A protein surface that mixes oily and charged side chains poses a double problem. A partner must shield the nonpolar patches from water without stranding the neighbouring charges. The site studied here, on a phage tail assembly protein, was of this kind, formed mostly by helices with a contribution from the chain's amino-terminal loop. The structures and binding outcomes that follow all came from calculation, and none from experiment.

Target sequence: MAKLPDYLKFNHETGHCDITLSRPLKIAGVDVSVLRMREPTVADQEIASDMGGSDAAREIQTFANLCEQAPDDIRRLPLKDYKRLQSAYISFLD

Starting minibinder, 80 residues: SMSLREMIDLLKDIFWNDDSMDYDDMSALFQILPLLARAARDDEDEEELSEEEVDEAVDMYNSFMRRYRRRRRRRRRRRQ

This is the structural model for those sequences.
Amino acid sequence: MAKLPDYLKFNHETGHCDITLSRPLKIAGVDVSVLRMREPTVADQEIASDMGGSDAAREIQTFANLCEQAPDDIRRLPLKDYKRLQSAYISFLD
Amino acid sequence: SMSLREMIDLLKDIFWNDDSMDYDDMSALFQILPLLARAARDDEDEEELSEEEVDEAVDMYNSFMRRYRRRRRRRRRRRQ
């Protein structure tokens, strides 16, 4: 059985997943160490499917929407931390 | 044979625990997992997957696992 990574913390009552970043990301002048992802819905998948652009661009926009962040801030994440967002997203797939 | 739930669990384990996975593998897993999850659902959704779509998702899983296992074996051999 897969073990949930230590950097993910679920709140089962609100449906959010808190994602601890490996290093702070500066957003609007503030150091952010935790991003909060809401549970993806079918509408989120439809919006992503209807977008043009590359698969990566669609994925970045999806994470931006789910975390309520600008896409450019998602693009600035180190790849290690981007993988943490992906890990959170797949934890909702059940 | 593997159930859809077992496939999902295995892919999650790989994604969460394999720190050496390249971007192409991460991208492939991220495309496959939502399809398998939809296929594994037992409730009635307005847009459930057809049998053909489920078979395609399983084919994508099998193709990924074959490539992933081959690459992992090559990486181990090169380091030795």
């Amino acid at each position: 059985m897969a073990k949930l990574p230590d950097y993910l913390k679920f709140n089962h009552e609100t449906g959010h997943c808190d994602i601890t970043l490996s290093r702070p990301l500066k957003i609007a002048g503030v150091d952010v160490s935790v991003l909060r992802m809401r549970e993806p819905t079918v509408a989120d998948q439809e919006i992503a499917s209807d977008m043009g652009g590359s698969d990566a661009a669609r994925e970045i926009q999806t994470f931006a929407n789910l975390c309520e962040q600008a896409p450019d801030d998602i693009r600035r994440l180190p790849l290690k931390d981007y993988k943490r967002l992906q890990s959170a997203y797949i934890s909702f797939l059940d | 044979s593997m159930s859809l739930r077992e496939m999902i669990d295995l892919l999650k384990d790989i994604f969460w625990n394999d720190d050496s996975m390249d971007y192409d593998d991460m991208s492939a897993l991220f495309q496959i997992l939502p399809l398998l999850a939809r296929a594994a659902r037992d409730d009635e959704d307005e847009e459930e997957l057809s049998e053909e779509e489920v078979d395609e998702a399983v084919d994508m899983y099998n193709s990924f696992m074959r490539r992933y296992r081959r690459r992992r074996r090559r990486r181990r051999r090169r380091r030795q």

The binder initially presented two helices. From the first, Lys12, Phe15 and Trp16 converged on the target's Ile90, with Trp16 also covering the amino-terminal loop. From the second, Phe30 and Leu33 met the same isoleucine, while Pro34 rested on the target's Leu93. Each mutant carried replacements in the binder and was compared with the running best, at first the starting design.

## Mutant 1: I8L, D13A, F30I

Ile8 grazed the target's Asp94, Asp13 lay against its Ala2, and Phe30 contacted its Glu59, Phe63, Gln86, Tyr89 and Ile90. The mutant matched the starting design in silico and was not kept. Leu8 and Ala13 made no steady contact, and the shorter Ile30 no longer reached Glu59 or Phe63. The binder shifted, losing Lys12's contacts but bringing Tyr23 onto the target's Tyr82, so gains may have offset losses.

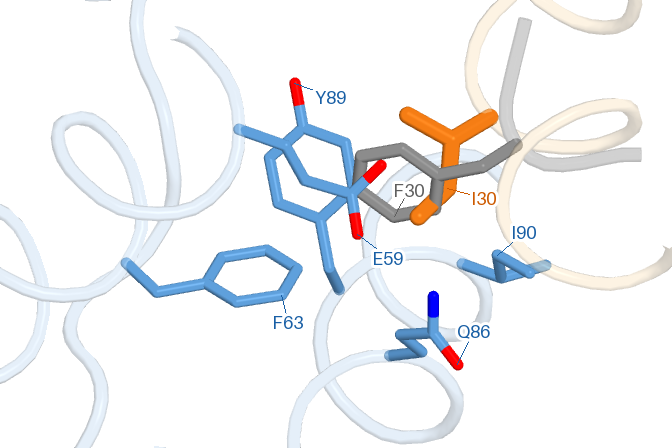
F30I is shown near target Glu59, Phe63 and Tyr89, with the old side chain gray, the new one orange and target residues blue. Here and below, any dashes link polar atoms that lie close in one sampled model; the text follows the consensus of the predictions, so the two can differ.

## Mutant 2: F30M

Here Phe30 alone was replaced, in its seat among those five target residues on helix 2. Methionine outperformed it in silico, and this mutant became the running best. Met30 retained every partner except Phe63. A flexible nonpolar chain may have fitted this setting more comfortably, although the contacts alone did not explain the gain.

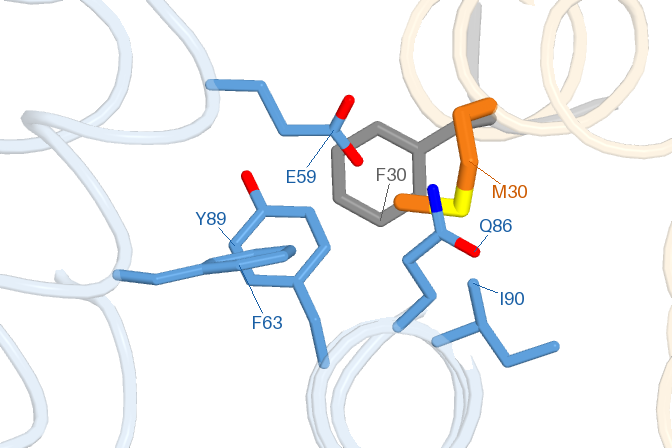
F30M is shown among target Glu59, Phe63, Gln86, Tyr89 and Ile90.

## Mutant 3: K12Y, M26Q, E47R

Lys12 leaned on the target's Ile90 and hydrogen-bonded to the backbone of its Leu93. Met26 lay against the target's Lys83, while the loop residue Glu47 had no steady partner. In silico, the combination underperformed severely, and no reliable binding arrangement emerged. Losing the lysine's amine or making position 26 polar could each have contributed.

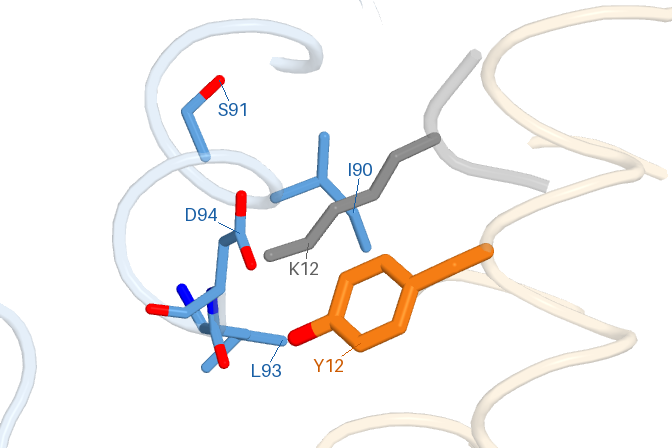
K12Y is shown beside target Ile90, Leu93 and Asp94.

## Mutant 4: F15L, Q31R

Phe15, in helix 1, contacted the target's Lys83, Gln86, Ser87 and Ile90, and Gln31 hydrogen-bonded to its Asp55. This pair underperformed the running best by a wide margin in silico. Leu15 lost Gln86 and a backbone hydrogen bond to Lys83, Arg31 found no steady partner, and the binder's Trp16 left Ile90. Both helices seemed to have loosened their hold.

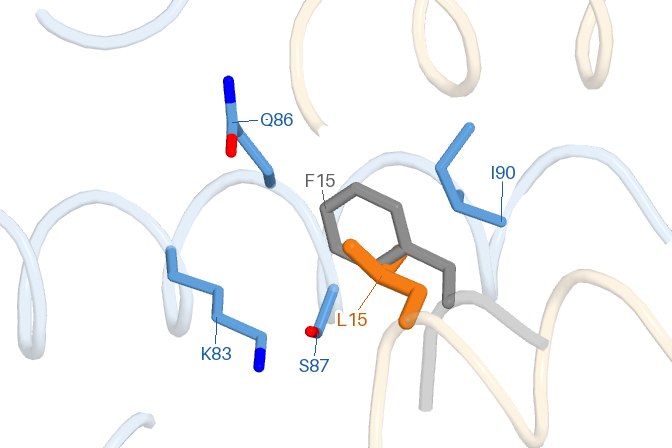
F15L is shown against target Lys83, Gln86, Ser87 and Ile90.

## Mutant 5: D18Q, M30L, P34I

Asp18, in the loop between the helices, brushed the target's Lys83. Met30 lay on the target's Glu59, Gln86, Tyr89 and Ile90, and Pro34 on its Leu93. The mutant underperformed heavily in silico and could not be placed with confidence. Both helix replacements were nonpolar, but their branched shapes may have fitted poorly, and the lost loop charge could also have mattered.

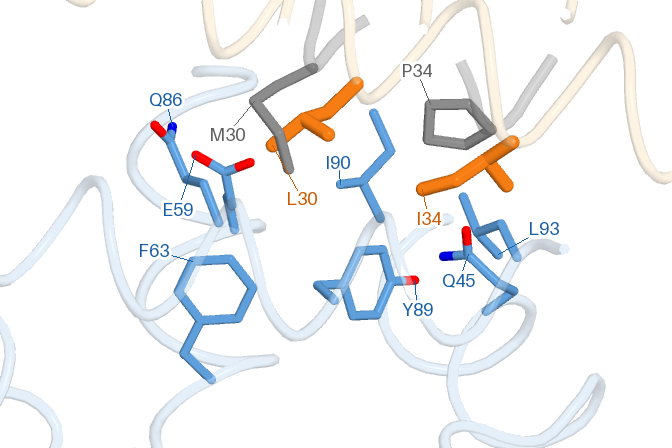
M30L and P34I are shown near target Phe63, Tyr89, Ile90 and Leu93.

## Mutant 6: S27T

Ser27, in helix 2, had no lasting contact with the target. Threonine performed about equally in silico, leaving the running best unchanged. It likewise found no partner, so the added methyl group probably had little to act on. The binder's Ala37 lost contact with the target's Leu93 at no evident cost.

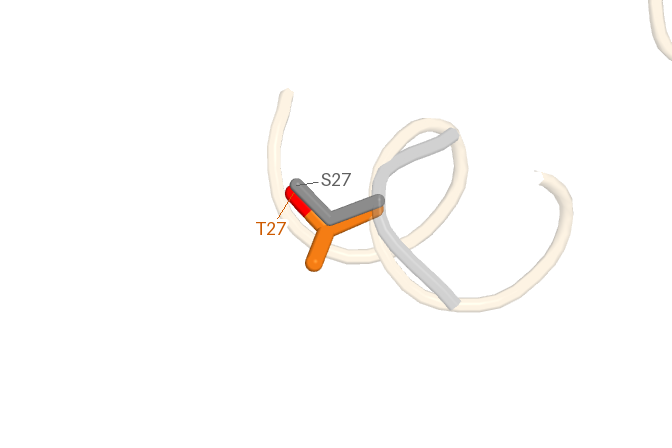
S27T is shown with no target residue close enough to draw.

## Mutant 7: F15L

This time the only change was at Phe15, whose ring lay across the target's Lys83, Gln86, Ser87 and Ile90. Leucine greatly underperformed in silico, with no dependable binding geometry. This replacement could therefore have accounted for mutant 4 by itself. With Trp16 and Met30 as neighbours, the smaller side chain perhaps left the interface poorly filled.

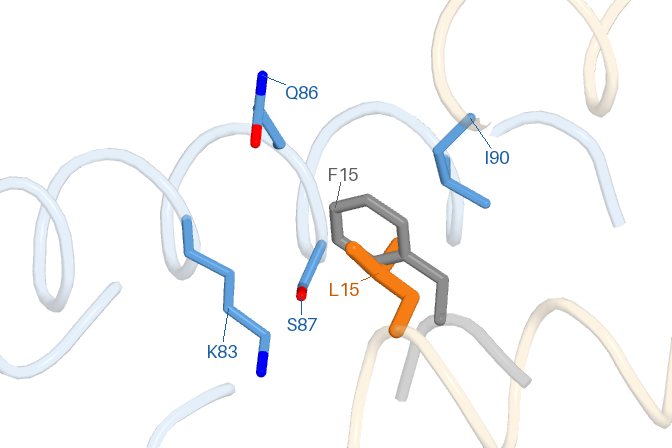
F15L is shown facing target Lys83, Gln86, Ser87 and Ile90.

## Mutant 8: R41Y

Arg41 sat in the loop after helix 2 without a steady target partner. In silico the mutant was level with the running best, and it was set aside. Tyr41 also failed to engage, suggesting that neither charge nor ring mattered much here in this design.

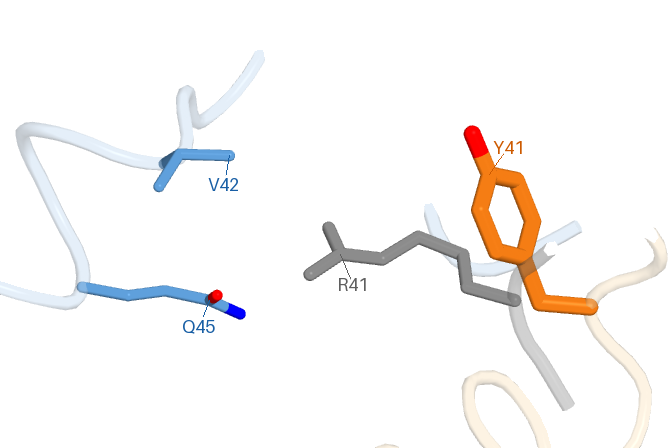
R41Y is shown near target Val42 and Gln45.

## Mutant 9: W16E

Trp16 bridged two parts of the target, touching Ala2, Lys3, Leu4 and Pro5 in the loop and Ser87, Ile90 and Ser91 in a helix. Glutamate underperformed it sharply in silico. Glu16 touched only Pro5 and hydrogen-bonded to Ser87. That bond was probably poor compensation for losing a broad ring and placing a charge, costly to strip of water, beside nonpolar groups.

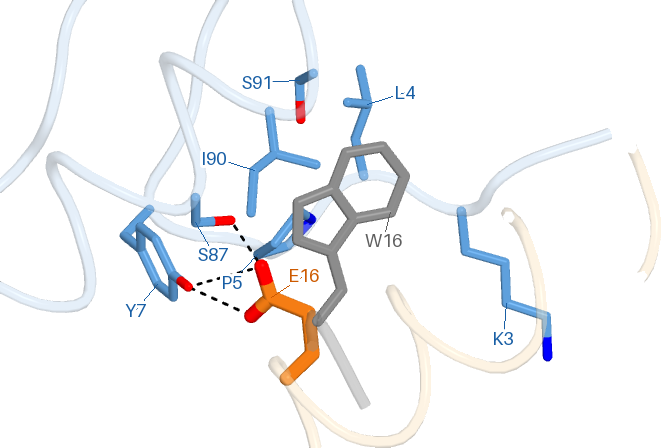
W16E is shown between target Lys3, Pro5, Ser87 and Ile90.

## Mutant 10: I8R, K12E

Ile8 lay just within reach of the target's Asp94, and Lys12 engaged its Ile90 and the Leu93 backbone. The mutant fell far behind, underperforming in silico with no credible placement on the target. Glutamate could not donate lysine's hydrogen bond and may have been repelled by Asp94, though a role for Arg8 was not excluded.

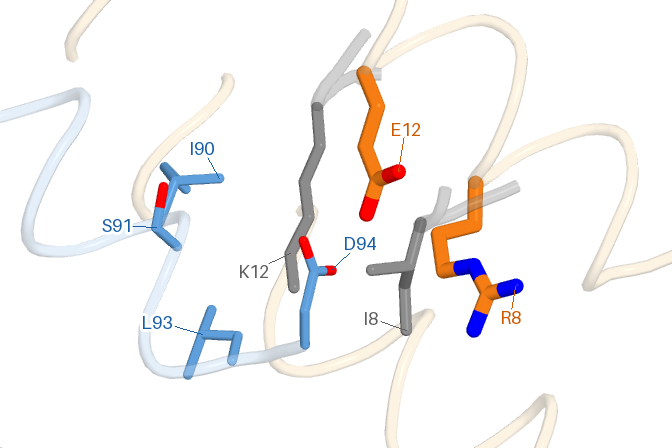
K12E and I8R are shown near target Ile90, Leu93 and Asp94.

## Mutant 11: F15M, N17M

Phe15 covered the target's helix from Lys83 to Ile90, whereas Asn17 had no regular partner. Together the methionines underperformed drastically in silico, leaving the binder's position uncertain. As in mutant 7, removing the ring from this background was the likelier cause, but it was not isolated.

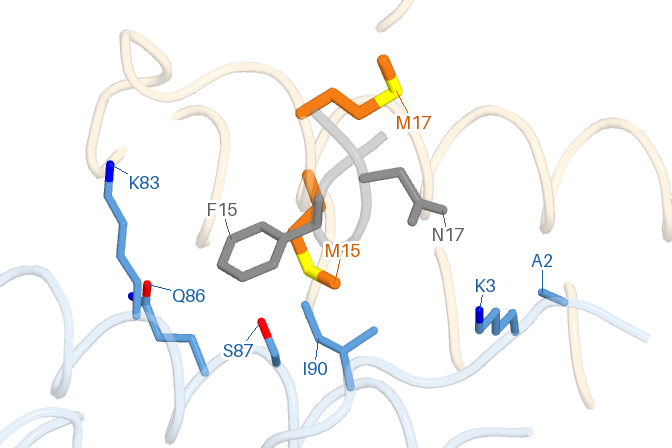
F15M and N17M are shown near target Lys3, Lys83, Ser87 and Ile90.

## Mutant 12: R5A, D18P, E47H

Arg5 and Asp18 only skimmed the target's Asp94 and Lys83, respectively, and Glu47 made no steady contact. The mutant nevertheless underperformed by a large margin in silico and yielded no trustworthy complex. Such faint contacts hardly explained this. Proline may have distorted the connecting loop, or the lost charges may have acted at a distance.

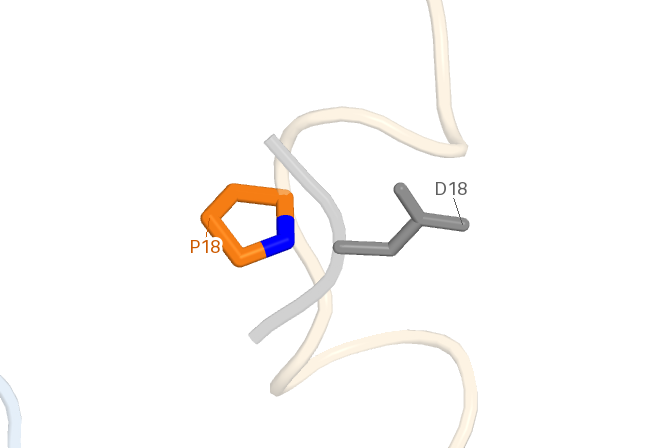
D18P is shown without target residues, none being near enough.

## Mutant 13: N17W, M30H, R41S

Of the residues replaced, only Met30 steadily touched the target, at Glu59, Gln86, Tyr89 and Ile90. Severe underperformance followed in silico, with no convincing docked arrangement. Suspicion fell on His30, whose polar ring would need hydrogen-bond partners if buried, although the other replacements may have contributed.

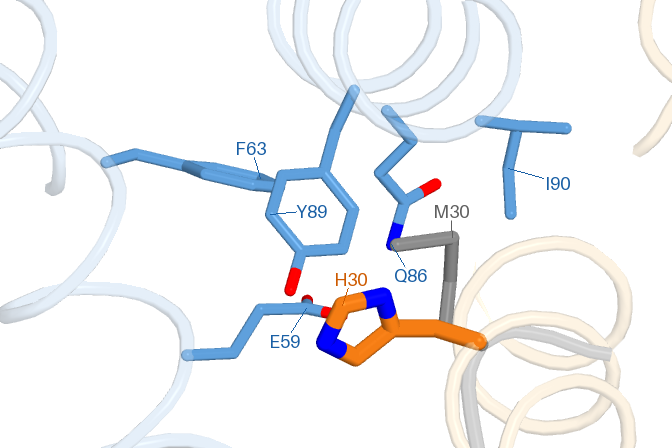
M30H is shown among target Glu59, Phe63, Tyr89 and Ile90.

## Mutant 14: M30S

Met30, with the same four target partners, was now replaced alone. Serine underperformed dramatically in silico, and the binder had no well-defined seat. A short hydroxyl-bearing side chain presumably could not cover the target's Tyr89 and Ile90, pointing to a need for nonpolar bulk.

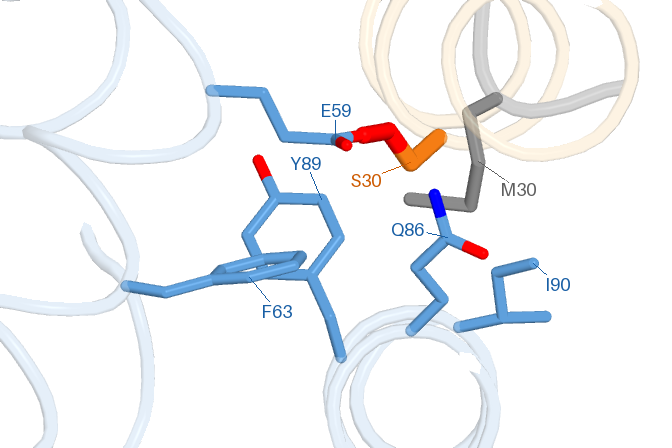
M30S is shown opposite target Phe63, Gln86, Tyr89 and Ile90.

## Mutant 15: R5L, E47I

Arg5 lightly touched the target's Asp94, and Glu47 had no consistent partner. In silico this mutant underperformed the running best substantially. Leu5 made no steady contact, while Ile47 settled against the target's Val42. Lost attraction to Asp94 was a possible cause, but the small contact changes did not account for so large a drop.

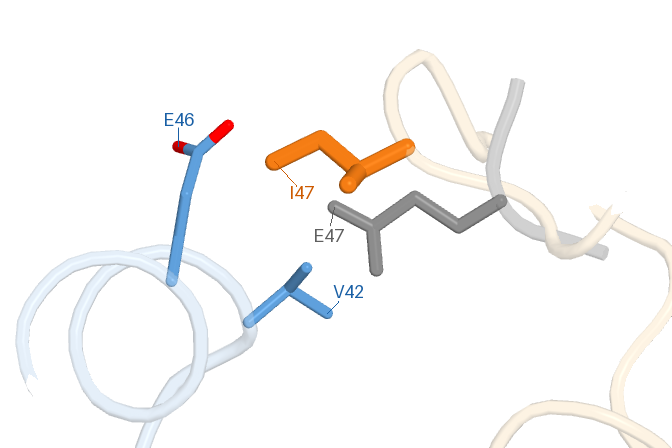
E47I is shown beside target Val42 and Glu46.

## Mutant 16: M21L, A37I

Met21, in the connecting loop, grazed the target's Lys83, and Ala37, in helix 2, rested on its Leu93. The pair outperformed the running best in silico, and both replacements joined Met30 in the new one. Leu21 remained marginal, but Ile37 reached both Leu93 and Asp94. The binder's Arg5 formed a salt bridge with Asp94, although its Asp9 also approached that like charge. Ile90 of the target lost Lys12, Phe15 and Trp16 and gained Pro34. Fuller coverage by Ile37 plausibly helped, but it was not tested alone.

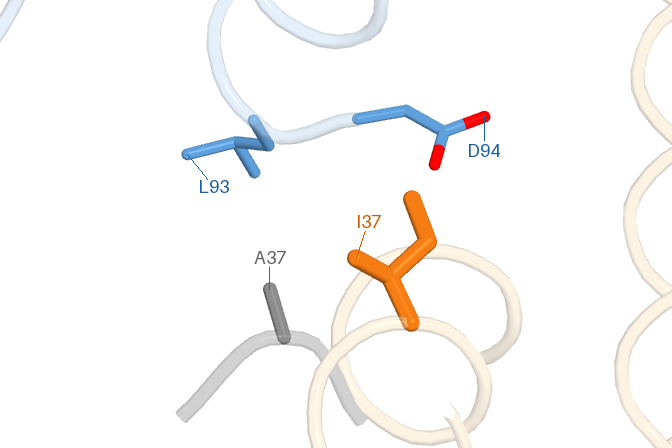
A37I is shown against target Leu93 and Asp94.

## Mutant 17: P34G

Pro34 now touched both Ile90 and Leu93 of the target. Glycine underperformed in silico, so proline stayed. Gly34 made no steady contact, and the binder's Ile37 slipped off Leu93. The proline ring probably supplied both nonpolar surface and a backbone constraint that positioned its neighbour.

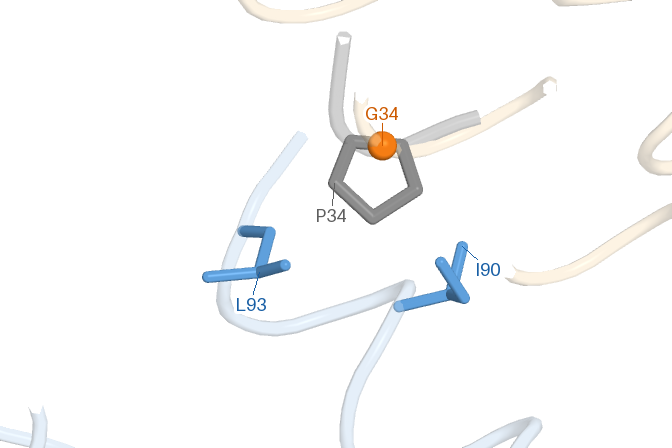
P34G is shown next to target Ile90 and Leu93.

## Mutant 18: F15L, W16F, M30F

In the running best, Phe15 touched the target's Lys83, Gln86 and Ser87. Trp16 spanned the target's Ala2 to Pro5 and Ser87, while Met30 met only its Gln86 and Ile90. This mutant outperformed its parent in silico, and all three replacements were carried forward.

Leu15 traded Ser87 for Ile90 and kept the backbone hydrogen bond to Lys83. Phe16 retained Lys3, Pro5 and Ser87 and added a backbone hydrogen bond to the target's Tyr7. Phe30 regained its five original partners, and the binder's Asp19 formed salt bridges with the target's Lys80 and Lys83, while Asp18 lost a backbone bond to Lys83. Since F15L had been damaging earlier, its effect apparently depended on its neighbours. The larger residue at 30 may have complemented the smaller ones at 15 and 16.

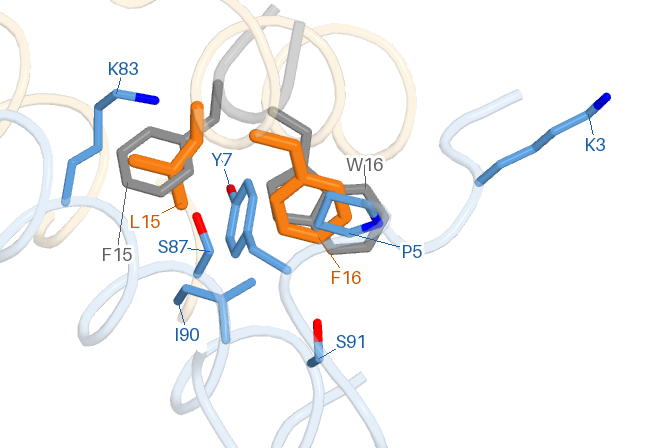
W16F and F15L are shown near target Pro5, Tyr7, Lys83, Ser87 and Ile90.

## Mutant 19: R5P, F16N

Arg5 formed a salt bridge with the target's Asp94, and Phe16 lay on its Lys3, Pro5 and Ser87. The result underperformed in silico and was discarded. Pro5 of the binder made no steady contact. Asn16 kept the target's Pro5 and the Tyr7 bond and hydrogen-bonded to Ser87, but lost Lys3. Removing both an ion pair and an aromatic face probably outweighed moving the binder's Asp9 away from Asp94.

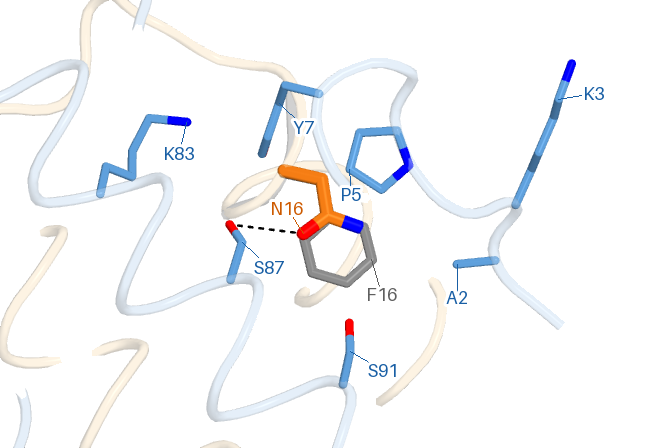
F16N is shown among target Lys3, Pro5, Tyr7 and Ser87.

## The resulting design

Mutant 18 was the overall best and far outperformed the start in silico, with a confidently predicted interface. It carried F15L, W16F, M21L and A37I, position 30 having returned to phenylalanine.

Final sequence: SMSLREMIDLLKDILFNDDSLDYDDMSALFQILPLLIRAARDDEDEEELSEEEVDEAVDMYNSFMRRYRRRRRRRRRRRQ

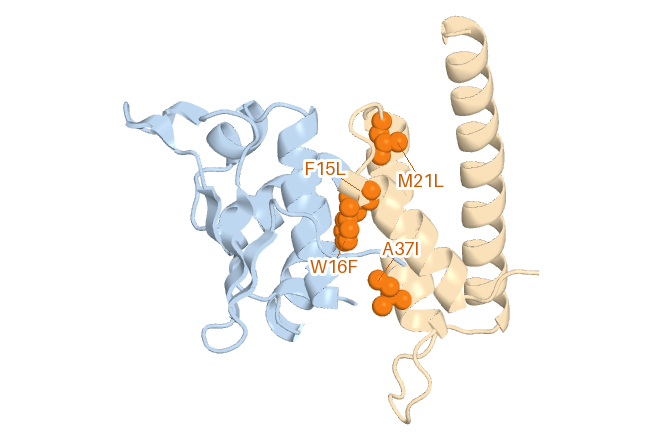
The whole final complex is shown with the target pale blue, the binder pale orange and side chains that differ from the start as orange spheres.

The predictions favored a nonpolar core around the target's Ile90 and Leu93, supplied by the binder's Leu15, Phe30, Leu33, Pro34 and Ile37. Position 30 called for a sizeable hydrophobic side chain, phenylalanine or methionine, and position 16 for an aromatic ring against the target's Pro5 and Ser87. Position 15 preferred phenylalanine beside Trp16 and Met30, and accepted leucine only in the repacked design.

At the rim, the models favored complementary charges: the binder's Arg5 and Lys12 beside the target's Asp94, and its Asp19 beside the target's Lys80 and Lys83. They argued against small or polar residues at 16 and 30, against glycine at 34 and, less directly, against removing the positive charges at 5 and 12. Above all, they favored choosing positions 15, 16 and 30 as a set.